# Side-chain swaps at an antibody's interface with a DUF2283 protein

The starting design was an antibody Fv modelled against the strands and neighboring loops of a bacterial DUF2283 domain-containing protein. Nothing was measured in a lab: every structure was predicted, and every effect was judged by computation.

Target sequence: MNVRYDKEGDILYILSSEGPVKDTVEVGEDVFLEIGENNEIVGIEIWQARKNVFIELIRYIEDIKNSVEHKIAG

Starting design: VH: EVKLLESGGGLVQPGGSQKLSCAASGFTFSDYWMSWVRQAPGKGLEWIGEIRPSGSSANYTPSLKDKFIISRDNAKNTLYLQMSKVRSEDTALYYCARTERFALAYWGQGTTLTVSS VL: DIVMTQAAFSNPVTLGTSASISCRSSKSVEHFLRGDQLYWYLQKPGQSPQLLIYQASNRASGVPDRFSSSGSGTDFTLRISRVEAEDVGVYYCAQNKYRRLTFGGGTKLEIK

Computed backbone of the complex, before any changes:
């Protein structure tokens, strides 16, 4: 599995296979599934990645950090 | 058969407001991104913006985003374009279009907005 | 934003011969997974635009195979073999790489 970030478009790509894309299906808001000629998943696109991925990742990291600080204090 | 019918054009005074409609039939309207495109008399095509299937957000040509609001009512199969503070250069034929594979695959006949001088 | 540039008029062509219409973008229109996000539309006199070519090389449903597109990245050409009277109109290229679609200015196909 290969991951690529397009900074200009703010798009995170998660690649599963190579091949021509036959169809693009929106499976969630800002989440697109790229489908190949044999109905295989070529990849996943997550648009607005700073908002949709990085904010959630930062929030998760802060939750871990707060959990560690609580255990140390107490 | 996919059909798109724009309405709500007509004569508007400068500085006024107008709301255009696009009635959709022949497909599951709520599954598709929809776009508005305009064409001033004797000029080329200008993409105004698009709205996602849910209607939760829209994308606009940057220079137009403060002038137009795109919305949709999926229960009524209708796309809308709200315009404010219209000027003479807003005189144009306004099309709605259904987006398919990031292309404007199906177009309506358009409705004409004329901003009087 | 990506600016699309076309000449306003093609070189006039004789019916039955080939025509070429050029389109240039200010930045690459290549999408990482979907290839070149270049689209061609035809607006015949008095009609709504119609899609001819999507994603640089695919003909839309019902479009004759005498329409083809070539090029990549920033330079694209629509070719029309055996031009017919019904091909008269204005041809627009467009890109939609980042869901902020921009049209070229359009090229009017002229018949001698």

Binder residues are marked HC (heavy chain) or LC (light chain), and unmarked residues belong to the target. Numbering is sequential along each chain.

The heavy chain faced an acidic stretch comprising Asp23, Glu26, Glu29 and Asp30. CDR-L1 lay across Tyr13, Leu15, Glu34 and Glu45, while CDR-L3 met Trp47 and the segment from Asp6 to Ile11. Each trial was built on, and compared with, the best design so far, called the baseline.

## CDR-H2 and the target's Glu8 loop

Trial 1 made the swap HC R52N, replacing an arginine that formed salt bridges with Glu26 and Asp30 and rested against Glu29. The predicted effect was negative. No reliable pose emerged, but a short, neutral asparagine probably could not replace those charge pairs.

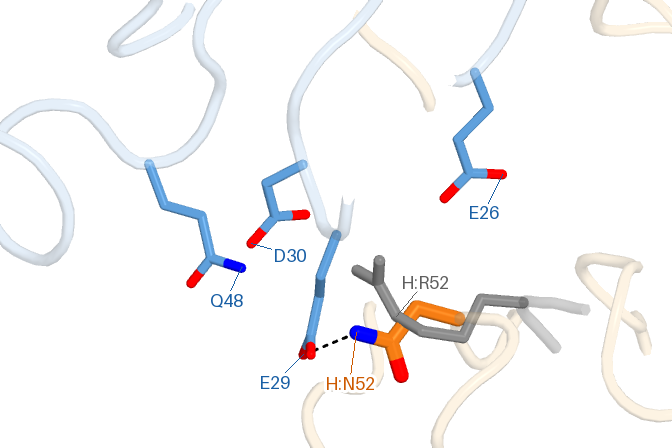
HC R52N near Glu26, Glu29 and Asp30, with the old side chain gray, the new one orange and target residues blue. Here and below, any dashes link polar atoms that lie close in one sampled model; the text goes by what most predictions agree on, which may be fewer bonds.

Trial 2 combined HC S54D with LC K27Y. The serine had hydrogen-bonded to Glu29, and the lysine had paired with Glu8. The calculation disfavored the combination and left its placement uncertain. Both swaps made the binder more negative beside target acids, so either could have been responsible.

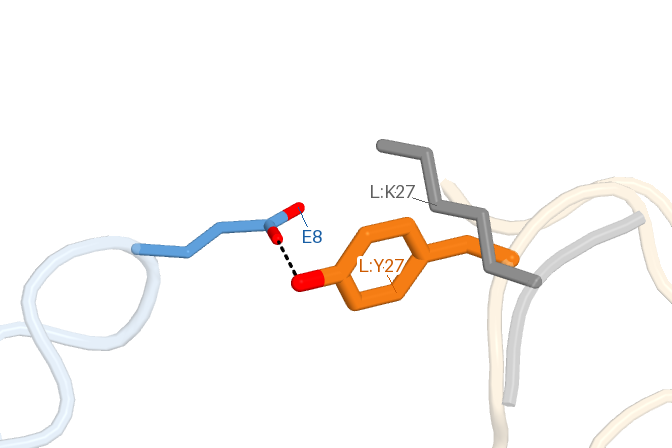
LC K27Y beside Glu8.

In trial 3, LC Y98F removed the hydroxyl from a tyrosine that hydrogen-bonded to Asp6 and nestled against Asp6, Glu8, Gly9 and Ile11. This was predicted to be deleterious. The new contacts could not be assigned, but since the ring remained, the hydroxyl's bond likely mattered.

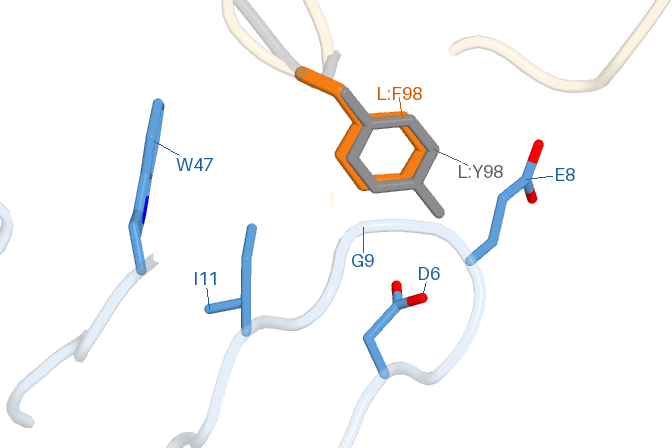
LC Y98F with Asp6, Glu8, Gly9 and Ile11.

## CDR-L1 over the target's strands

Trial 4 tested LC L33H, where leucine touched Tyr13, Leu15 and Glu34. The variant was predicted to bind worse. Histidine hydrogen-bonded to Glu34 and the Gly19 backbone but left Tyr13, and LC Arg34 lost its salt bridge to Glu34. The new polar bonds apparently did not repay those losses.

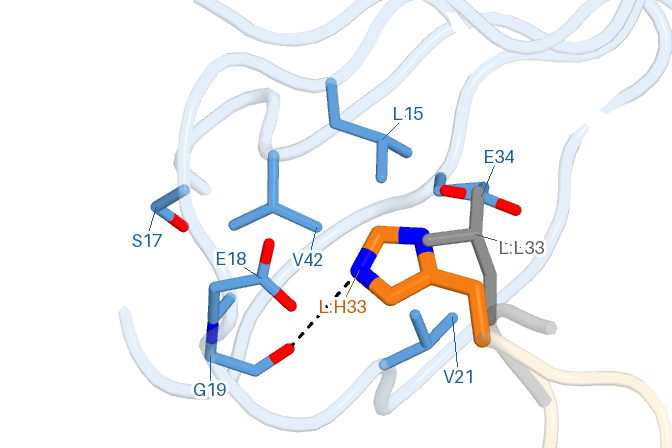
LC L33H among Leu15, Gly19, Val21, Glu34 and Val42.

Trial 5, still on the starting design, paired HC P53K with LC F32L. The proline had only grazed Glu26, while the phenylalanine lay against Arg4, Tyr13 and Leu15. The calculation favored the pair, and both swaps entered the baseline. Lysine now leaned on Glu26, leucine kept the ring's partners, and LC Leu33 reached Gly43. Added positive charge or an easier fit for CDR-L1 could have helped; this trial alone could not separate them.

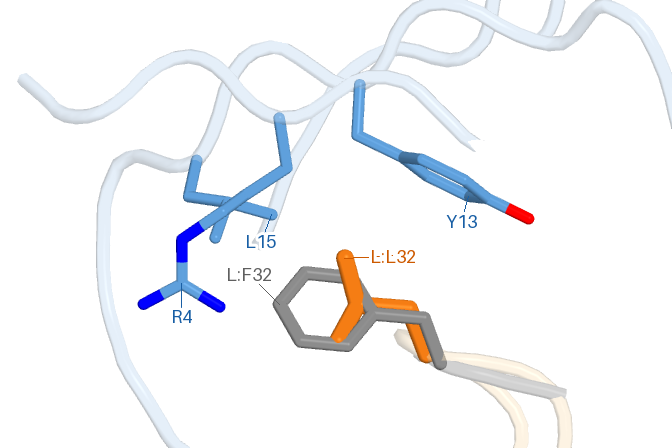
LC F32L against Arg4, Tyr13 and Leu15.

Trial 6 introduced LC H31R at a histidine that touched and hydrogen-bonded to both Tyr13 and Glu45. The predicted effect was positive, and the swap was kept. Arginine preserved the Tyr13 bond and formed a salt bridge with Glu45, while HC Phe102 gained contact with Trp47. These gains plausibly outweighed the packing that CDR-L1 lost at Leu15 and Gly43.

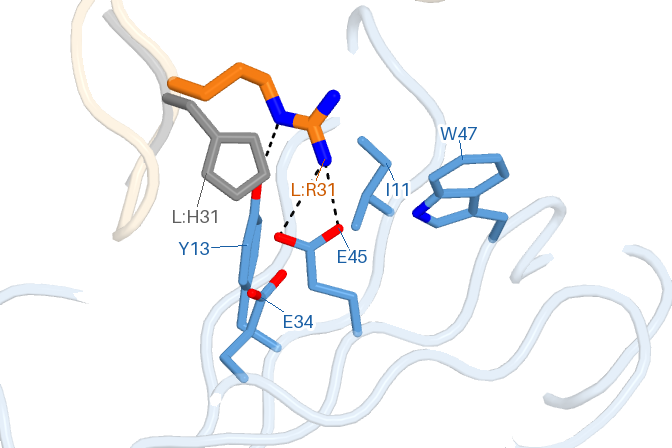
LC H31R with Tyr13 and Glu45.

## CDR-L3 and the polar contacts on either side

In trial 7, LC R99Y replaced an arginine lying against Trp47. The swap was predicted to be neutral and was not adopted. Tyrosine also lay against Trp47, suggesting that this contact needed surface more than charge.

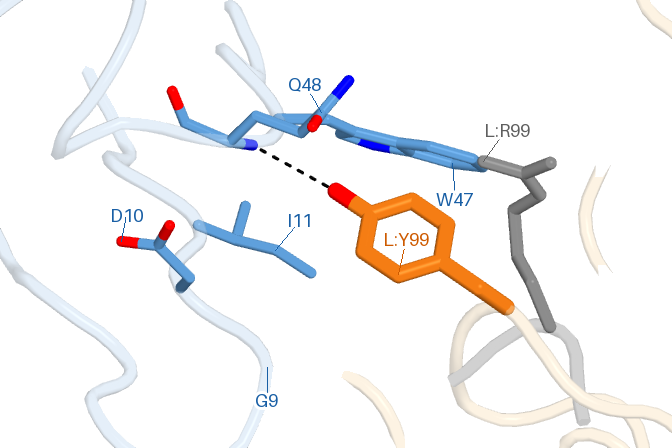
LC R99Y beside Trp47.

Trial 8 made LC R31I and LC Y98N together, changing the arginine bonded to Tyr13 and Glu45 and the tyrosine bonded to Asp6. This design was predicted to bind worse. Isoleucine merely brushed Tyr13, asparagine touched only Gly9, and HC Ser54 lost its bond to Glu29. Both sites gave up polar contacts, so neither could be blamed alone.

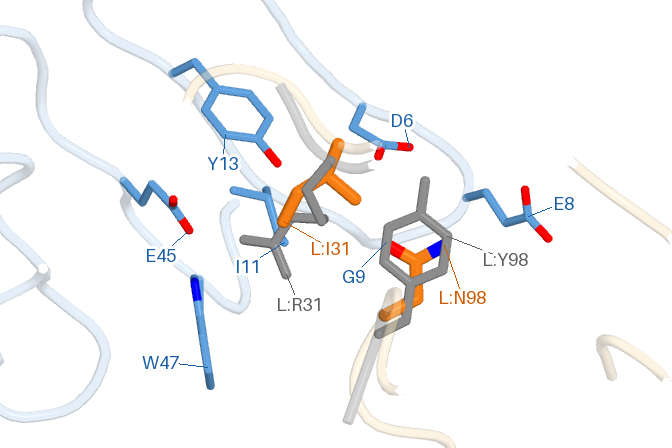
LC R31I and LC Y98N with Asp6, Gly9, Tyr13 and Glu45.

Trial 9 tested HC R52H, at an arginine that now formed salt bridges with Glu29 and Asp30. It was disfavored by the calculation. Histidine hydrogen-bonded to Glu26 and touched Glu29, but both bridges disappeared, as did the bond from HC Ser54 to Glu29. As with asparagine, the likely shortfall was reach and a dependable positive charge.

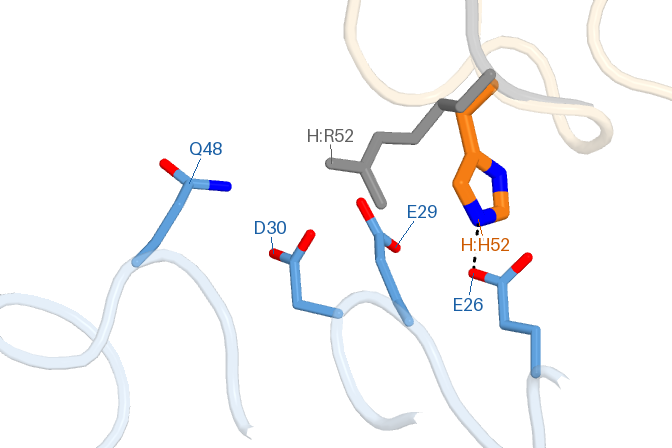
HC R52H facing Glu26, Glu29 and Asp30.

Trial 10, LC Y98W, enlarged the ring that sat against Asp6, Glu8, Gly9 and Ile11. Its predicted effect was negative. Tryptophan kept those neighbors but made no hydrogen bond to Asp6, and LC Arg31 lost its bond to Tyr13. Together with the phenylalanine result, this suggested that aromatic packing alone was insufficient.

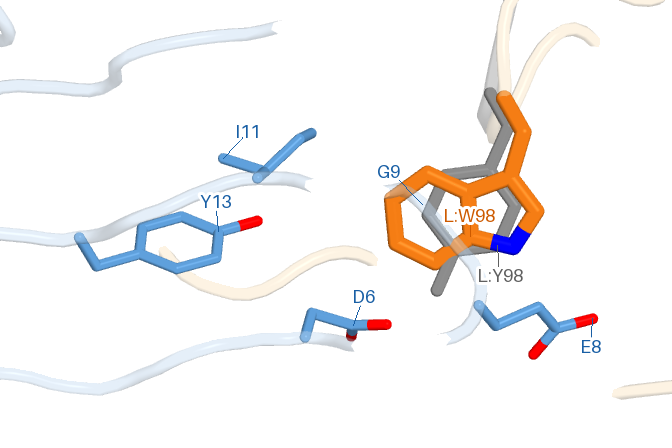
LC Y98W with Asp6, Glu8, Gly9, Ile11 and Tyr13.

## Around Tyr13, Glu34 and Glu45

In trial 11, LC R31N replaced the arginine that hydrogen-bonded to Tyr13 and paired with Glu45. The swap was predicted to be beneficial and joined the baseline. Asparagine hydrogen-bonded to both partners and rested on Tyr13, while LC Leu33 gained Val42, Gly43 and Ile44. Charge was evidently dispensable here. Histidine, arginine and asparagine all reached the same partners, but the smallest may have let the nearby leucine settle best.

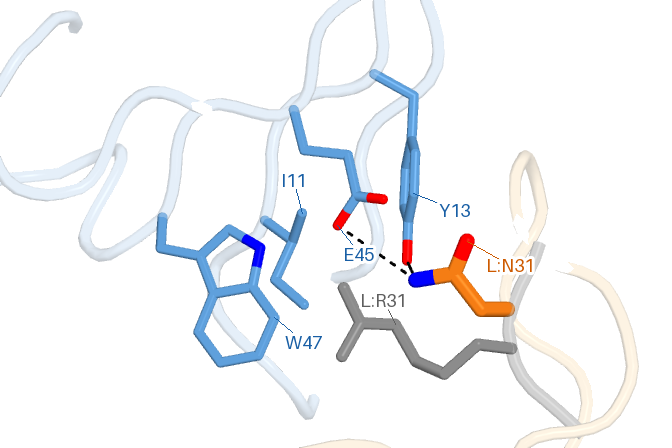
LC R31N beside Tyr13 and Glu45.

Trial 12, LC L33G, removed the side chain that touched Tyr13, Leu15, Glu34 and the strand from Val42 to Glu45. The calculation strongly disfavored it. Glycine only skimmed the surface, and LC Asn31 lost its bond to Glu45. Lost hydrophobic packing and a more flexible loop were the likely causes.

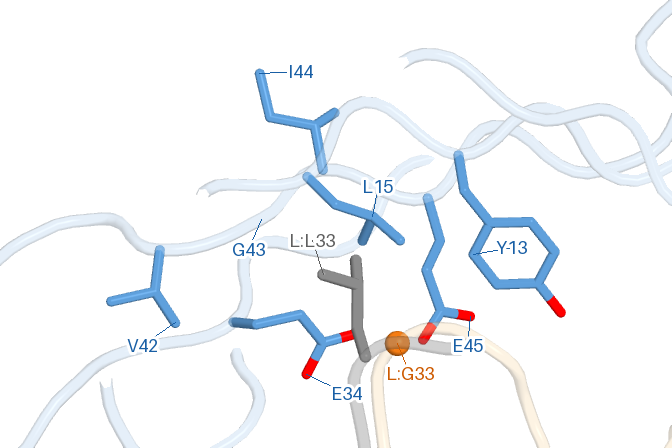
LC L33G over Tyr13, Leu15, Glu34 and Val42 through Glu45.

Trial 13 combined LC L33H with LC R34D, changing that same leucine and an arginine that touched Val21 and formed salt bridges with Glu34 and Glu45. The result was predicted to bind far worse. Histidine bonded to Glu34 but missed the strand from Val42 to Glu45, aspartate sat close to both glutamates, and LC Asn31 let go of Tyr13. Charge repulsion probably compounded the penalty seen earlier for histidine alone.

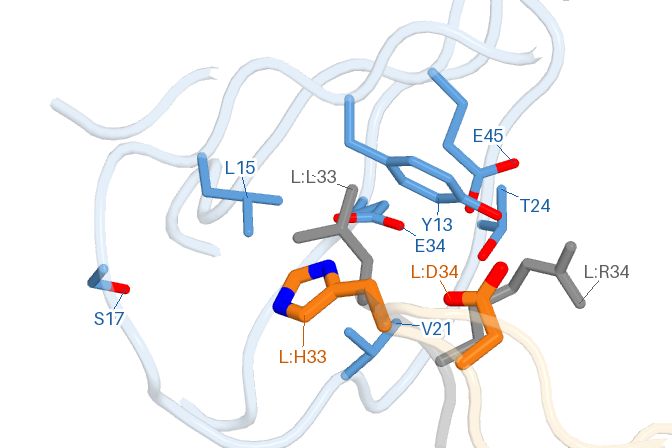
LC L33H and LC R34D with Tyr13, Leu15, Val21, Glu34 and Glu45.

## The acidic residues facing both chains

Trial 14 paired HC W33F with LC Y98M, replacing the hydrogen-bond partners of Glu26 and Asp6, respectively. The predicted effect was strongly negative. Phenylalanine hardly reached Glu26, and methionine touched only Gly9. HC Arg52 lost both salt bridges and HC Ser56 its bond to Glu29, although LC Lys97 gained a bridge to Asp6. Disturbing two separate patches may have loosened the whole fit, but each swap's share remained unknown.

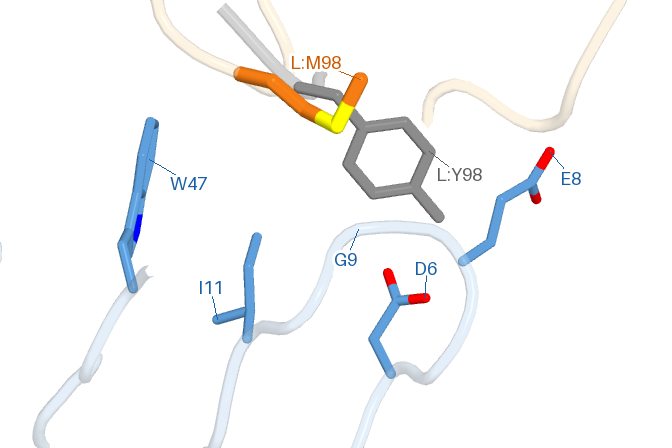
LC Y98M near Asp6, Glu8, Gly9 and Ile11.

Trial 15 applied LC R34W to the arginine bridging Glu34 and Glu45. This was predicted to be highly deleterious. Tryptophan lay against Thr24 and Phe32 and hydrogen-bonded to Glu45, but the salt bridges were gone, and HC Phe102 lost Thr24. A bulky neutral ring seemed a poor substitute for a cation between two acids.

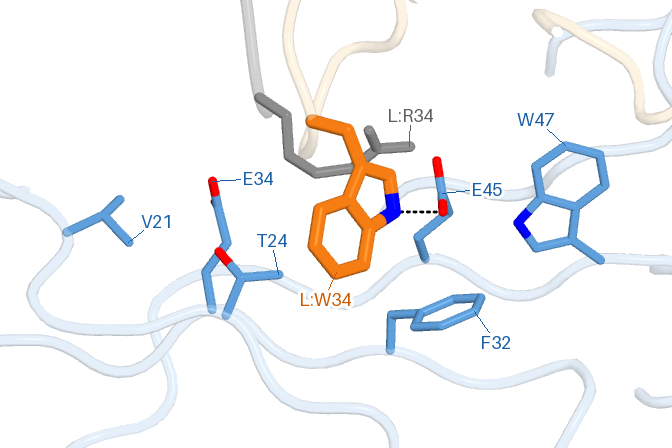
LC R34W among Thr24, Phe32, Glu34 and Glu45.

In trial 16, HC K53P restored the original proline where lysine had by now formed a salt bridge with Glu26. The predicted effect was neutral, so the baseline kept lysine. Proline made no lasting target contact, implying that the bridge added little. That pointed to LC F32L as the likelier source of the gain in trial 5, though the background had since changed.

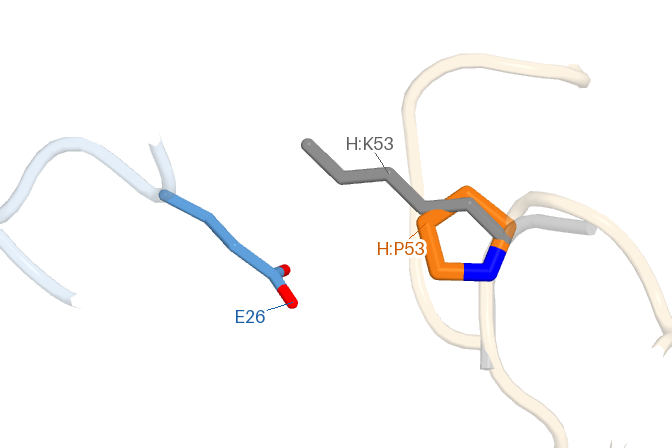
HC K53P beside Glu26.

## The whole interface

The best design came from trial 11 and carried HC P53K, LC H31N and LC F32L relative to the start. It was predicted to bind far better than the starting design, and its interface was modelled with confidence.

Final design: VH: EVKLLESGGGLVQPGGSQKLSCAASGFTFSDYWMSWVRQAPGKGLEWIGEIRKSGSSANYTPSLKDKFIISRDNAKNTLYLQMSKVRSEDTALYYCARTERFALAYWGQGTTLTVSS VL: DIVMTQAAFSNPVTLGTSASISCRSSKSVENLLRGDQLYWYLQKPGQSPQLLIYQASNRASGVPDRFSSSGSGTDFTLRISRVEAEDVGVYYCAQNKYRRLTFGGGTKLEIK

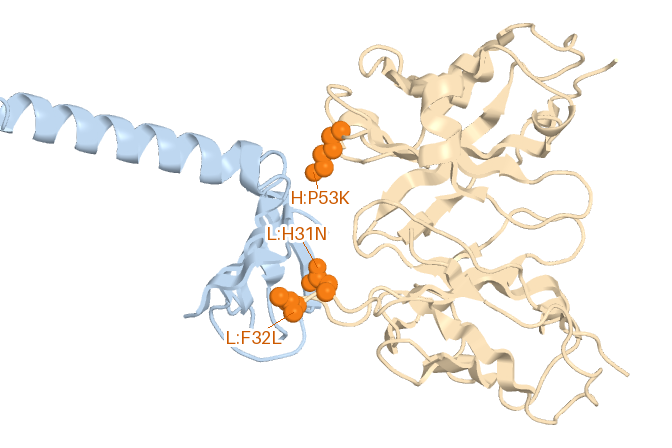
The final complex, with the target pale blue, the binder pale orange and side chains that differ from the start as orange spheres.

On this target, the predictions favored arginines against paired acids: LC Arg34 at Glu34 and Glu45, and HC Arg52 at Glu29 and Asp30. They also favored hydrophobic LC Leu33 on the strands around Tyr13 and Leu15, a compact polar LC Asn31 bonding to Tyr13 and Glu45, and probably leucine over phenylalanine at LC position 32. At LC position 98, they preferred tyrosine, with a ring for packing and a hydroxyl for Asp6.

HC position 53 and LC position 99 tolerated the alternatives tried. The changes to avoid, by these calculations, were placing acids beside the target's acids, replacing either key arginine, removing LC Leu33's side chain or making it polar, and giving up the tyrosine's hydrogen bond to Asp6.